Scientist: A phenylalanine sits on a helix beside an exposed strand edge in our target, 1,4-dihydroxy-2-naphthoyl-CoA hydrolase from Alphaproteobacteria. A 67-residue minibinder is modelled against that site.

Target sequence: MTGFLAFKSVVDPSDCDFLGHMNVSKYFSACSDAVFALQAAMGLTAEDMRSGRRLSFAVVHAESDFLAEVSAGEAIHMESEVTAIGEKSMTFRHALKRSFDDKIVFCTVFKCVLLDLTARRAAVIPKDIVNSAKAWLAKE

Starting binder: MEEEFEFEIEVSSAPGILFRFYKKSDGNKYKLKATLIDFEDIDDDNFEAVANFQSYMEEAIEQVFLQ

Predicted complex (target, then binder):
Amino acid sequence: MTGFLAFKSVVDPSDCDFLGHMNVSKYFSACSDAVFALQAAMGLTAEDMRSGRRLSFAVVHAESDFLAEVSAGEAIHMESEVTAIGEKSMTFRHALKRSFDDKIVFCTVFKCVLLDLTARRAAVIPKDIVNSAKAWLAKE
Amino acid sequence: MEEEFEFEIEVSSAPGILFRFYKKSDGNKYKLKATLIDFEDIDDDNFEAVANFQSYMEEAIEQVFLQ
């Protein structure tokens, strides 16, 4: 039912324009944070990427909806889920929500390919990662 | 229902990659659709483009919304 809670935060004035609204480009930065958090939850930690298996997901297709503004001082959170698991790819959905009323202000679907950072090519997703990702599979 | 307005931009960091923005019917919202053309066959020639695609998307969004 509930997806992965990637983070909770408060909109920082430094991420806002002079009217106090969070810059739209910062919604994507928040998605990067969510991707790393979800990767770590599945077993692709920063250490594993740096010196272990050296695998990382990279976005190759995006469909993003920019739905509403949020202002400095508002509480927000990111919910993420896995919507598809392929041999070398995984599709994620990320929803940035206003925490007060859970209204979605930004939503994106990312189709990602798993990169082998050493071989510099696409990699088959290891079984342990596939199994861990199933905990976050969207139902519907 | 699809968006009422559609345009494409190209960012200097990634010549040849086109980012499509669709303005939703209420006039206040946008949808971005972006696909990296060669993502199925990753090799030394396109690896950097794949690894940086999200950064290119962020650059495109900035060009559209920070104009």

How do they meet?

Colleague: That phenylalanine is the target's F28, and the binder's helix lies across it. The binder's third strand pairs with the target's V60 to F66, while the following loop and the start of the helix reach the target's L115 and R120. All structures and changes in binding here are computed, not measured. Each variant is built on the best design so far, the template, and compared with it.

Scientist: What happens to binding if we go with L32Y?

Colleague: It is predicted to be roughly unchanged, so the template stays. On the binder's third strand, L32 touches target F28 and makes a backbone hydrogen bond with target S64. Tyrosine keeps both, adds another hydrogen bond to S64 and reaches target F66. Losses elsewhere, including a salt bridge to target D65, may offset that.

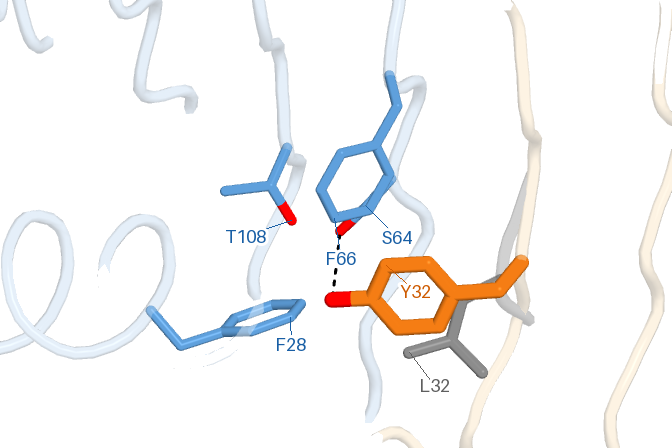
L32Y with target F28, S64 and F66, showing the old side chain in gray, the new in orange and target residues in blue. Each close-up shows one of several predicted models, with close polar atoms joined by dashes; the discussion ignores those that don't recur across predictions.

Scientist: Does K29M with A34L weaken or strengthen the association?

Colleague: It weakens the predicted association. In the binder's loop, methionine extends the contact with target L67 to F66 and A68. On the strand, leucine keeps alanine's pairing with target A62 but loses its hydrogen bond to target H61. The larger side chain may crowd the interface, though neither mutation is isolated.

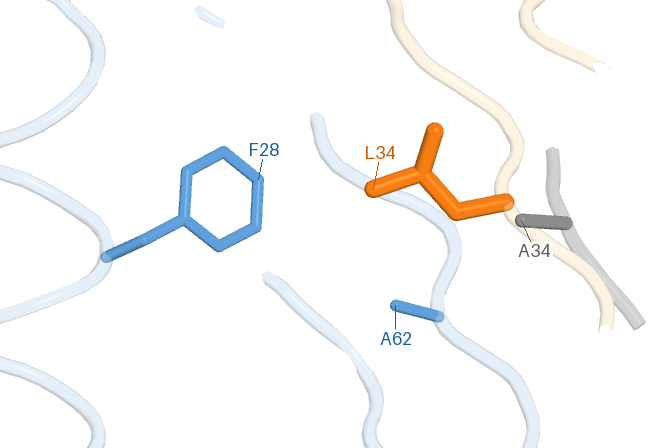
A34L with target F28 and A62.

Scientist: Could L32R, A34Y and D44F give the binder a tighter hold?

Colleague: No, a far looser hold is expected, and the binder cannot be placed reliably. Plausibly, a charge beside target F28 and a bulky ring beside target A62 disrupt the strand pairing. D44F also removes the loop carboxylate that pairs with target R120.

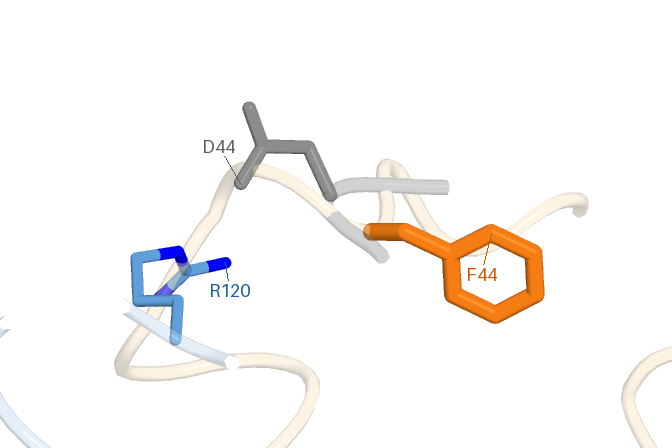
D44F with target R120, the variant laid onto the template's pose.

Scientist: Where does Q54H with I61S belong: stronger binder, weaker binder or no change?

Colleague: Stronger binder, by prediction, and it becomes the template. Both sit on the binder's helix. Histidine keeps glutamine's hydrogen bond to the backbone of target F28, adds one to that of target S32, and nestles against target C31, S32 and F110. Serine retains only F28 of isoleucine's target partners, giving up V24, S25 and F66. A ring that both packs and hydrogen bonds may suit this recess, but the gain belongs to the pair.

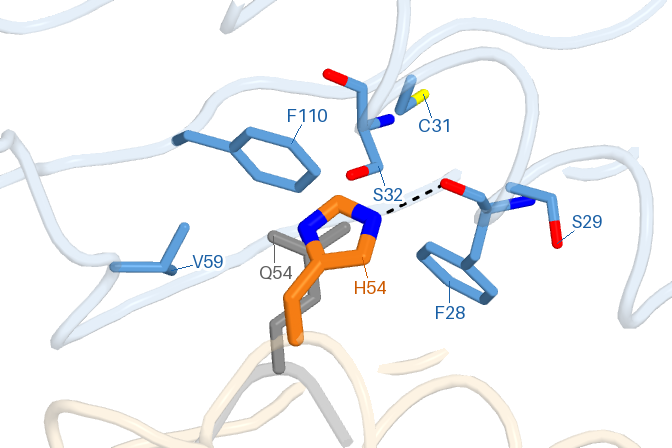
Q54H with target F28, C31, S32 and F110.

Scientist: Do V50I and M57F make this a better or a worse binder?

Colleague: A worse one, as modelled. On the binder's helix, isoleucine keeps valine's contact with target L115 but loses V60. Phenylalanine stays on target F28 and gains A62, but loses methionine's reach to V59 and F110. A flexible chain may fit there better than a rigid ring.

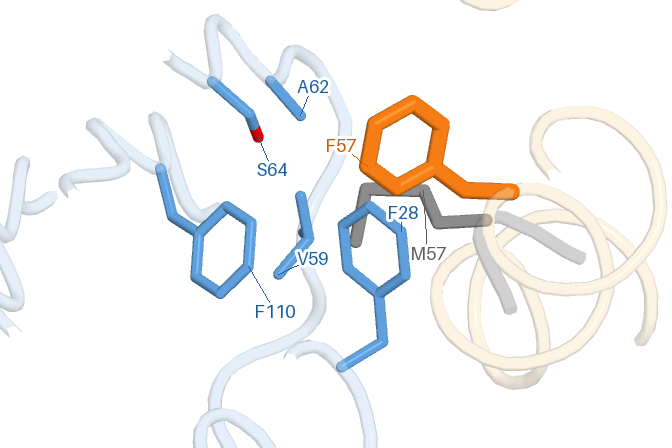
M57F with target F28, V59, A62 and F110.

Scientist: Is the combination of Y30W, L32S and F47D harmful or helpful to the complex?

Colleague: Very harmful in the prediction, which yields no dependable arrangement. In the template, these positions cover target F66, F28 and the L115 patch, respectively. Serine and aspartate probably strip two of those areas of nonpolar cover, but the individual effects cannot be separated.

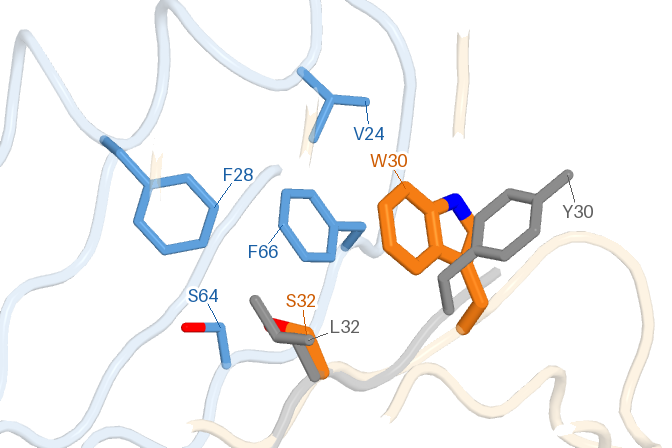
L32S and Y30W with target V24, F28, S64 and F66.

Scientist: What happens to binding with L36W, D43W and F47E?

Colleague: Predicted binding gets weaker. Binder W36 keeps the strand pairing with target V60 and adds a hydrogen bond to V59's backbone. In the binder's loop, W43 lies on target L115 and R120, where aspartate made little contact. But binder F47 covered target L115, L117 and R120, and glutamate only grazes R120. That loss may outweigh the gains.

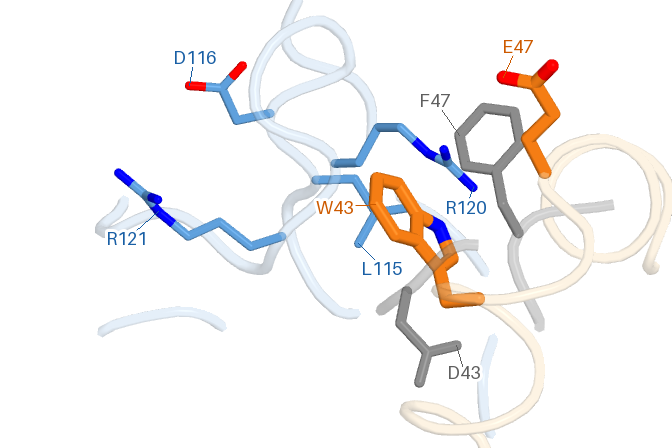
F47E and D43W with target L115, R120 and R121, the old binder laid onto the new pose.

Scientist: Could E58V tighten the hold?

Colleague: No, the computed hold is looser. On the binder's helix, glutamate rests against target F28 and hydrogen bonds to target S29. Valine keeps only the F28 contact, and binder H54 loses target C31. Valine branches close to the backbone, which helices tolerate poorly, so shape may contribute.

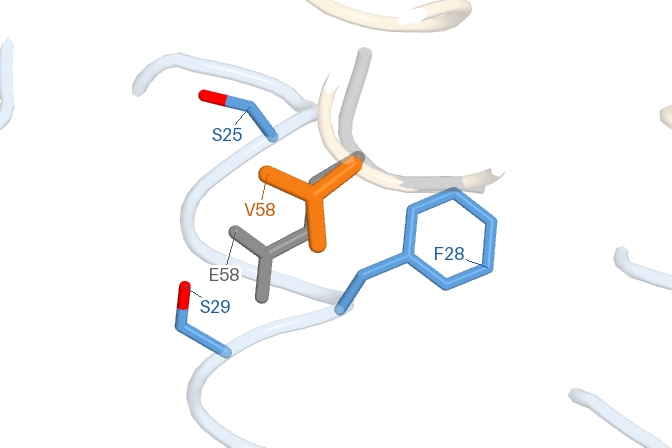
E58V with target S25, F28 and S29.

Scientist: How would you class M57I: stronger, weaker or no change?

Colleague: Weaker, according to the prediction. Methionine extends from the binder's helix to target F28, V59 and F110, whereas isoleucine reaches only F28. Both are hydrophobic, so this single mutation suggests that the long, unbranched shape matters.

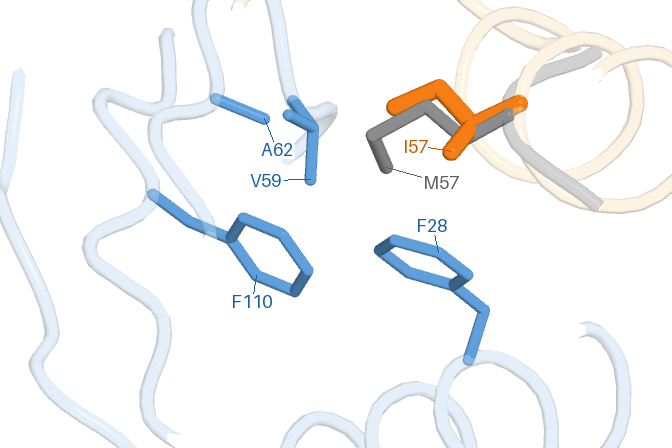
M57I with target F28, V59, A62 and F110.

Scientist: Does F53L make a better or a worse binder?

Colleague: A worse binder is predicted. Both side chains reach from the binder's helix to target V59 and V60, so the partners alone don't explain it. The broad ring may cover those valines more fully.

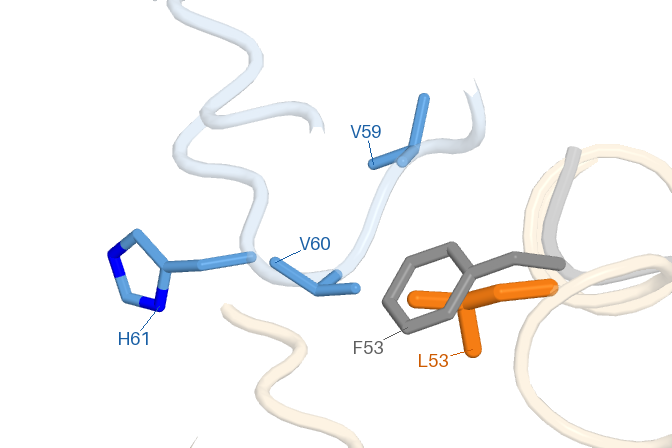
F53L with target V59, V60 and H61.

Scientist: Is E48R harmful or helpful?

Colleague: It is expected to be severely harmful, with no trustworthy placement of the binder. E48, early in the binder's helix, forms a salt bridge with target R120. Reversing the charge likely turns attraction into repulsion.

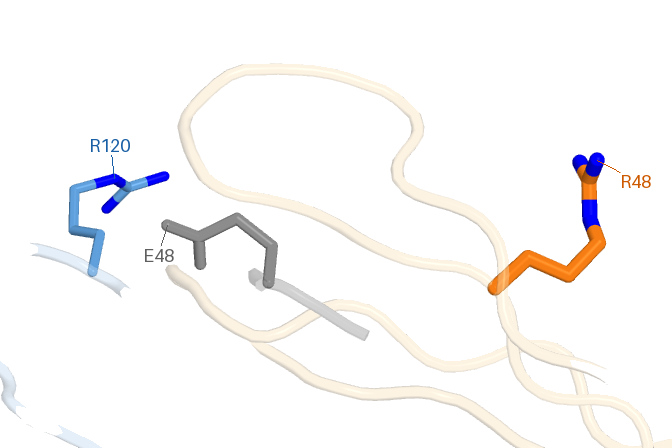
E48R with target R120, the variant laid onto the template's pose.

Scientist: What happens if we go with Y30W alone?

Colleague: Predicted binding improves, and W30 joins the template. Like tyrosine, tryptophan on the binder's third strand pairs with the backbone of target F66 and leans against that residue. No new partner explains the gain, though the larger ring may give better cover. The earlier setback involving Y30W therefore probably arises from its companion mutations.

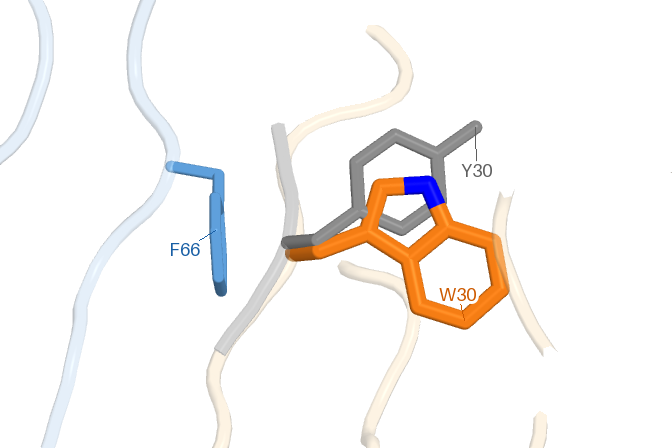
Y30W with target F66.

Scientist: Does L32V weaken or strengthen the association?

Colleague: It greatly weakens the modelled association. The binder's strand still pairs with target S64, but the shorter side chain touches target F66 instead of F28. Leucine and tyrosine both reach F28 and fare similarly, which suggests that this reach is what matters.

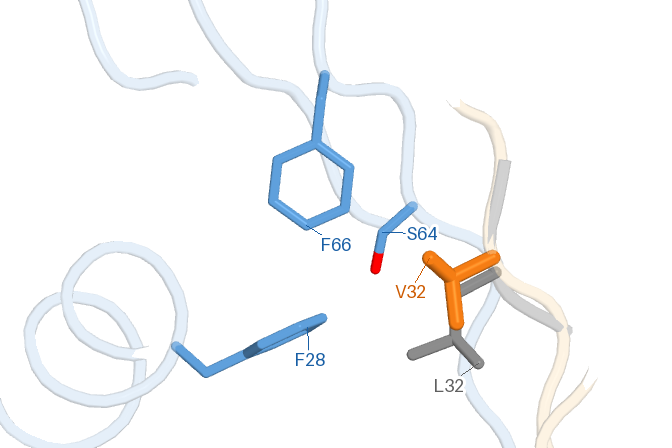
L32V with target F28, S64 and F66.

Scientist: Could K29L give a tighter hold?

Colleague: No, a looser one is predicted. Lysine and leucine both rest against target L67 from the binder's loop, and the contacts offer no clear cause. A nonpolar neighbor does not guarantee that a more hydrophobic residue will help.

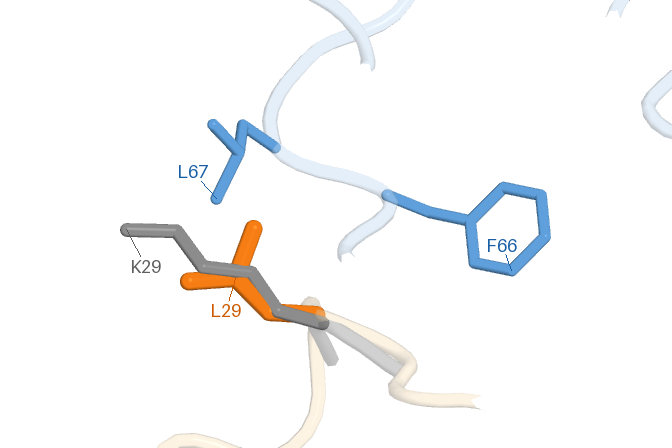
K29L with target F66 and L67.

Scientist: Is L32V with E62Q a case of stronger, weaker or unchanged binding?

Colleague: Much weaker, as computed. Binder V32 again trades target F28 for F66. On the helix, glutamine loses glutamate's hydrogen bond to target S25 and scarcely meets it. L32V alone already carries a large penalty, so the share due to E62Q is uncertain.

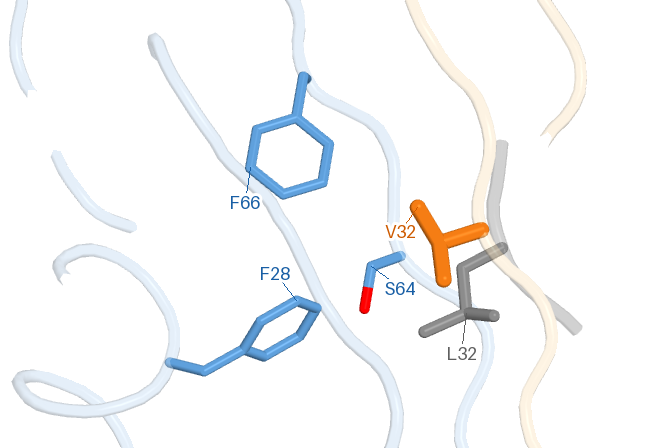
L32V with target F28, S64 and F66.

Scientist: Do L36V, F47S and E58K make the binder better or worse?

Colleague: Worse, in the prediction. Valine preserves the strand's contacts with target V60. On the helix, serine gives up phenylalanine's contact with target L115 and only brushes R120, while lysine lies against target S25 rather than F28. Either loss of packing could contribute.

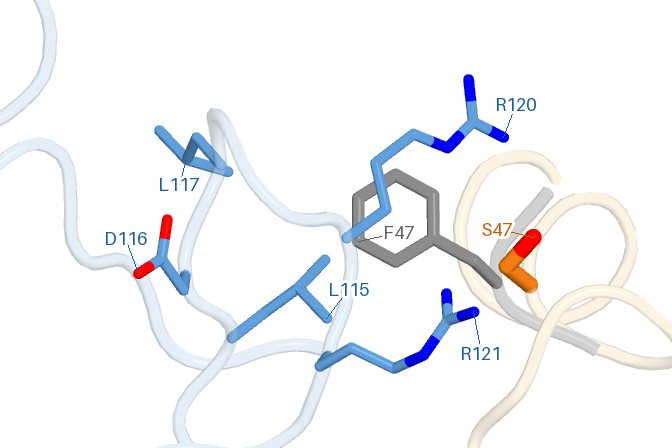
F47S with target L115, L117 and R120.

Scientist: Is K29N with F53Y harmful or helpful to the complex?

Colleague: Harmful to the modelled complex. Asparagine in the binder's loop largely loses lysine's contact with target L67, and binder K31 loses its salt bridge to target D65. Tyrosine keeps phenylalanine's partners, target V59 and V60, though its hydroxyl may be ill suited to those nonpolar surroundings.

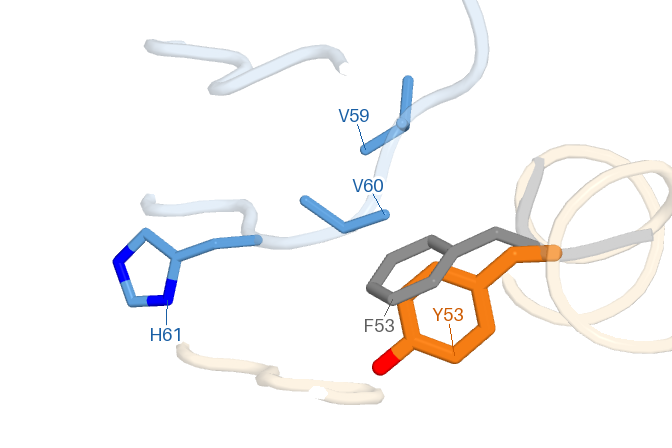
F53Y with target V59, V60 and H61.

Scientist: What happens to binding with I42V, E48D and E58A?

Colleague: It is predicted to improve, and all three enter the template. Each side chain shrinks but keeps its target partners: loop valine meets L115, R121 and A122, while on the helix aspartate pairs with R120 and alanine touches F28. The contacts don't explain the gain. Alanine's preference for helices may help, but no mutation can be credited alone.

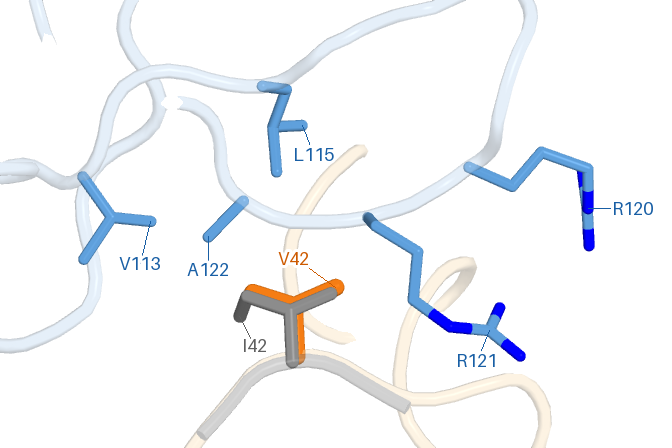
I42V with target L115, R121 and A122.

Scientist: Does D43P with S61T weaken or strengthen the association?

Colleague: It sharply weakens the predicted association. On the binder's helix, threonine adds target V24 and F66 to serine's contact with F28. In the loop, proline loses aspartate's faint contact with target R120 and R121, and neighboring binder V42 loses target R121 and A122. Proline may distort the loop, although threonine could also be unfavorable in the helix.

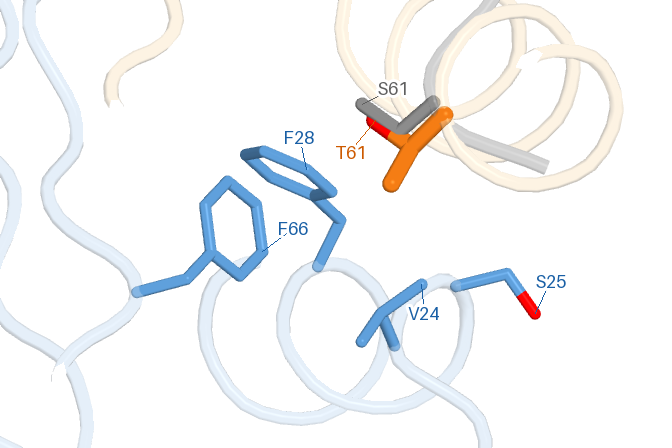
S61T with target V24, F28 and F66.

Scientist: Which design comes out best overall?

Colleague: The one carrying Y30W, I42V, E48D, Q54H, E58A and I61S. It is predicted to bind far better than the start, with a confidently modelled interface.

Final binder: MEEEFEFEIEVSSAPGILFRFYKKSDGNKWKLKATLIDFEDVDDDNFDAVANFHSYMAEASEQVFLQ

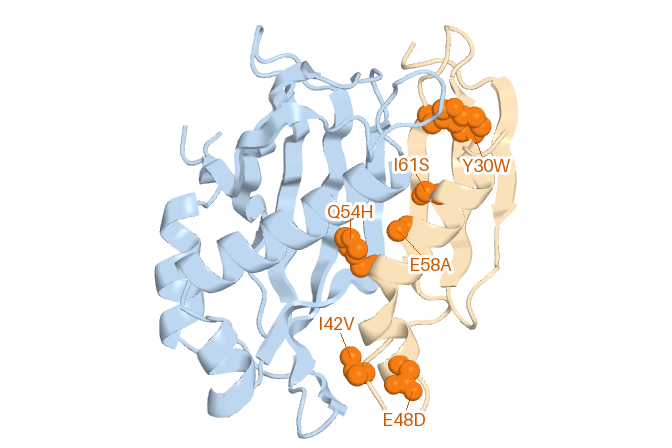
The whole final complex, with the target pale blue, the binder pale orange and side chains that differ from the start as orange spheres.

Scientist: So what does this target want from a binder?

Colleague: The predictions favor a strand paired along the target's V60 to F66, with well-fitted nonpolar side chains around it. On the binder, that means tryptophan at 30 against target F66, leucine or tyrosine at 32 reaching target F28, phenylalanine at 53 over target V59 and V60, and methionine at 57 reaching target F110. Histidine at 54 with serine at 61 is favored as a pair.

Near the target's L115 and R120, they favor keeping the binder's F47 and an acidic residue at 48. Valine at 42, aspartate at 48 and alanine at 58 are favored together.

The clearest things to avoid on the binder are shortening 32 to valine and putting a positive charge at 48. Leucine at 29 or 53, and isoleucine at 57 or valine at 58, also lower predicted binding. Bulk at 34, proline at 43 and polar residues at 47 look unfavorable too, though that evidence comes only from combined mutations.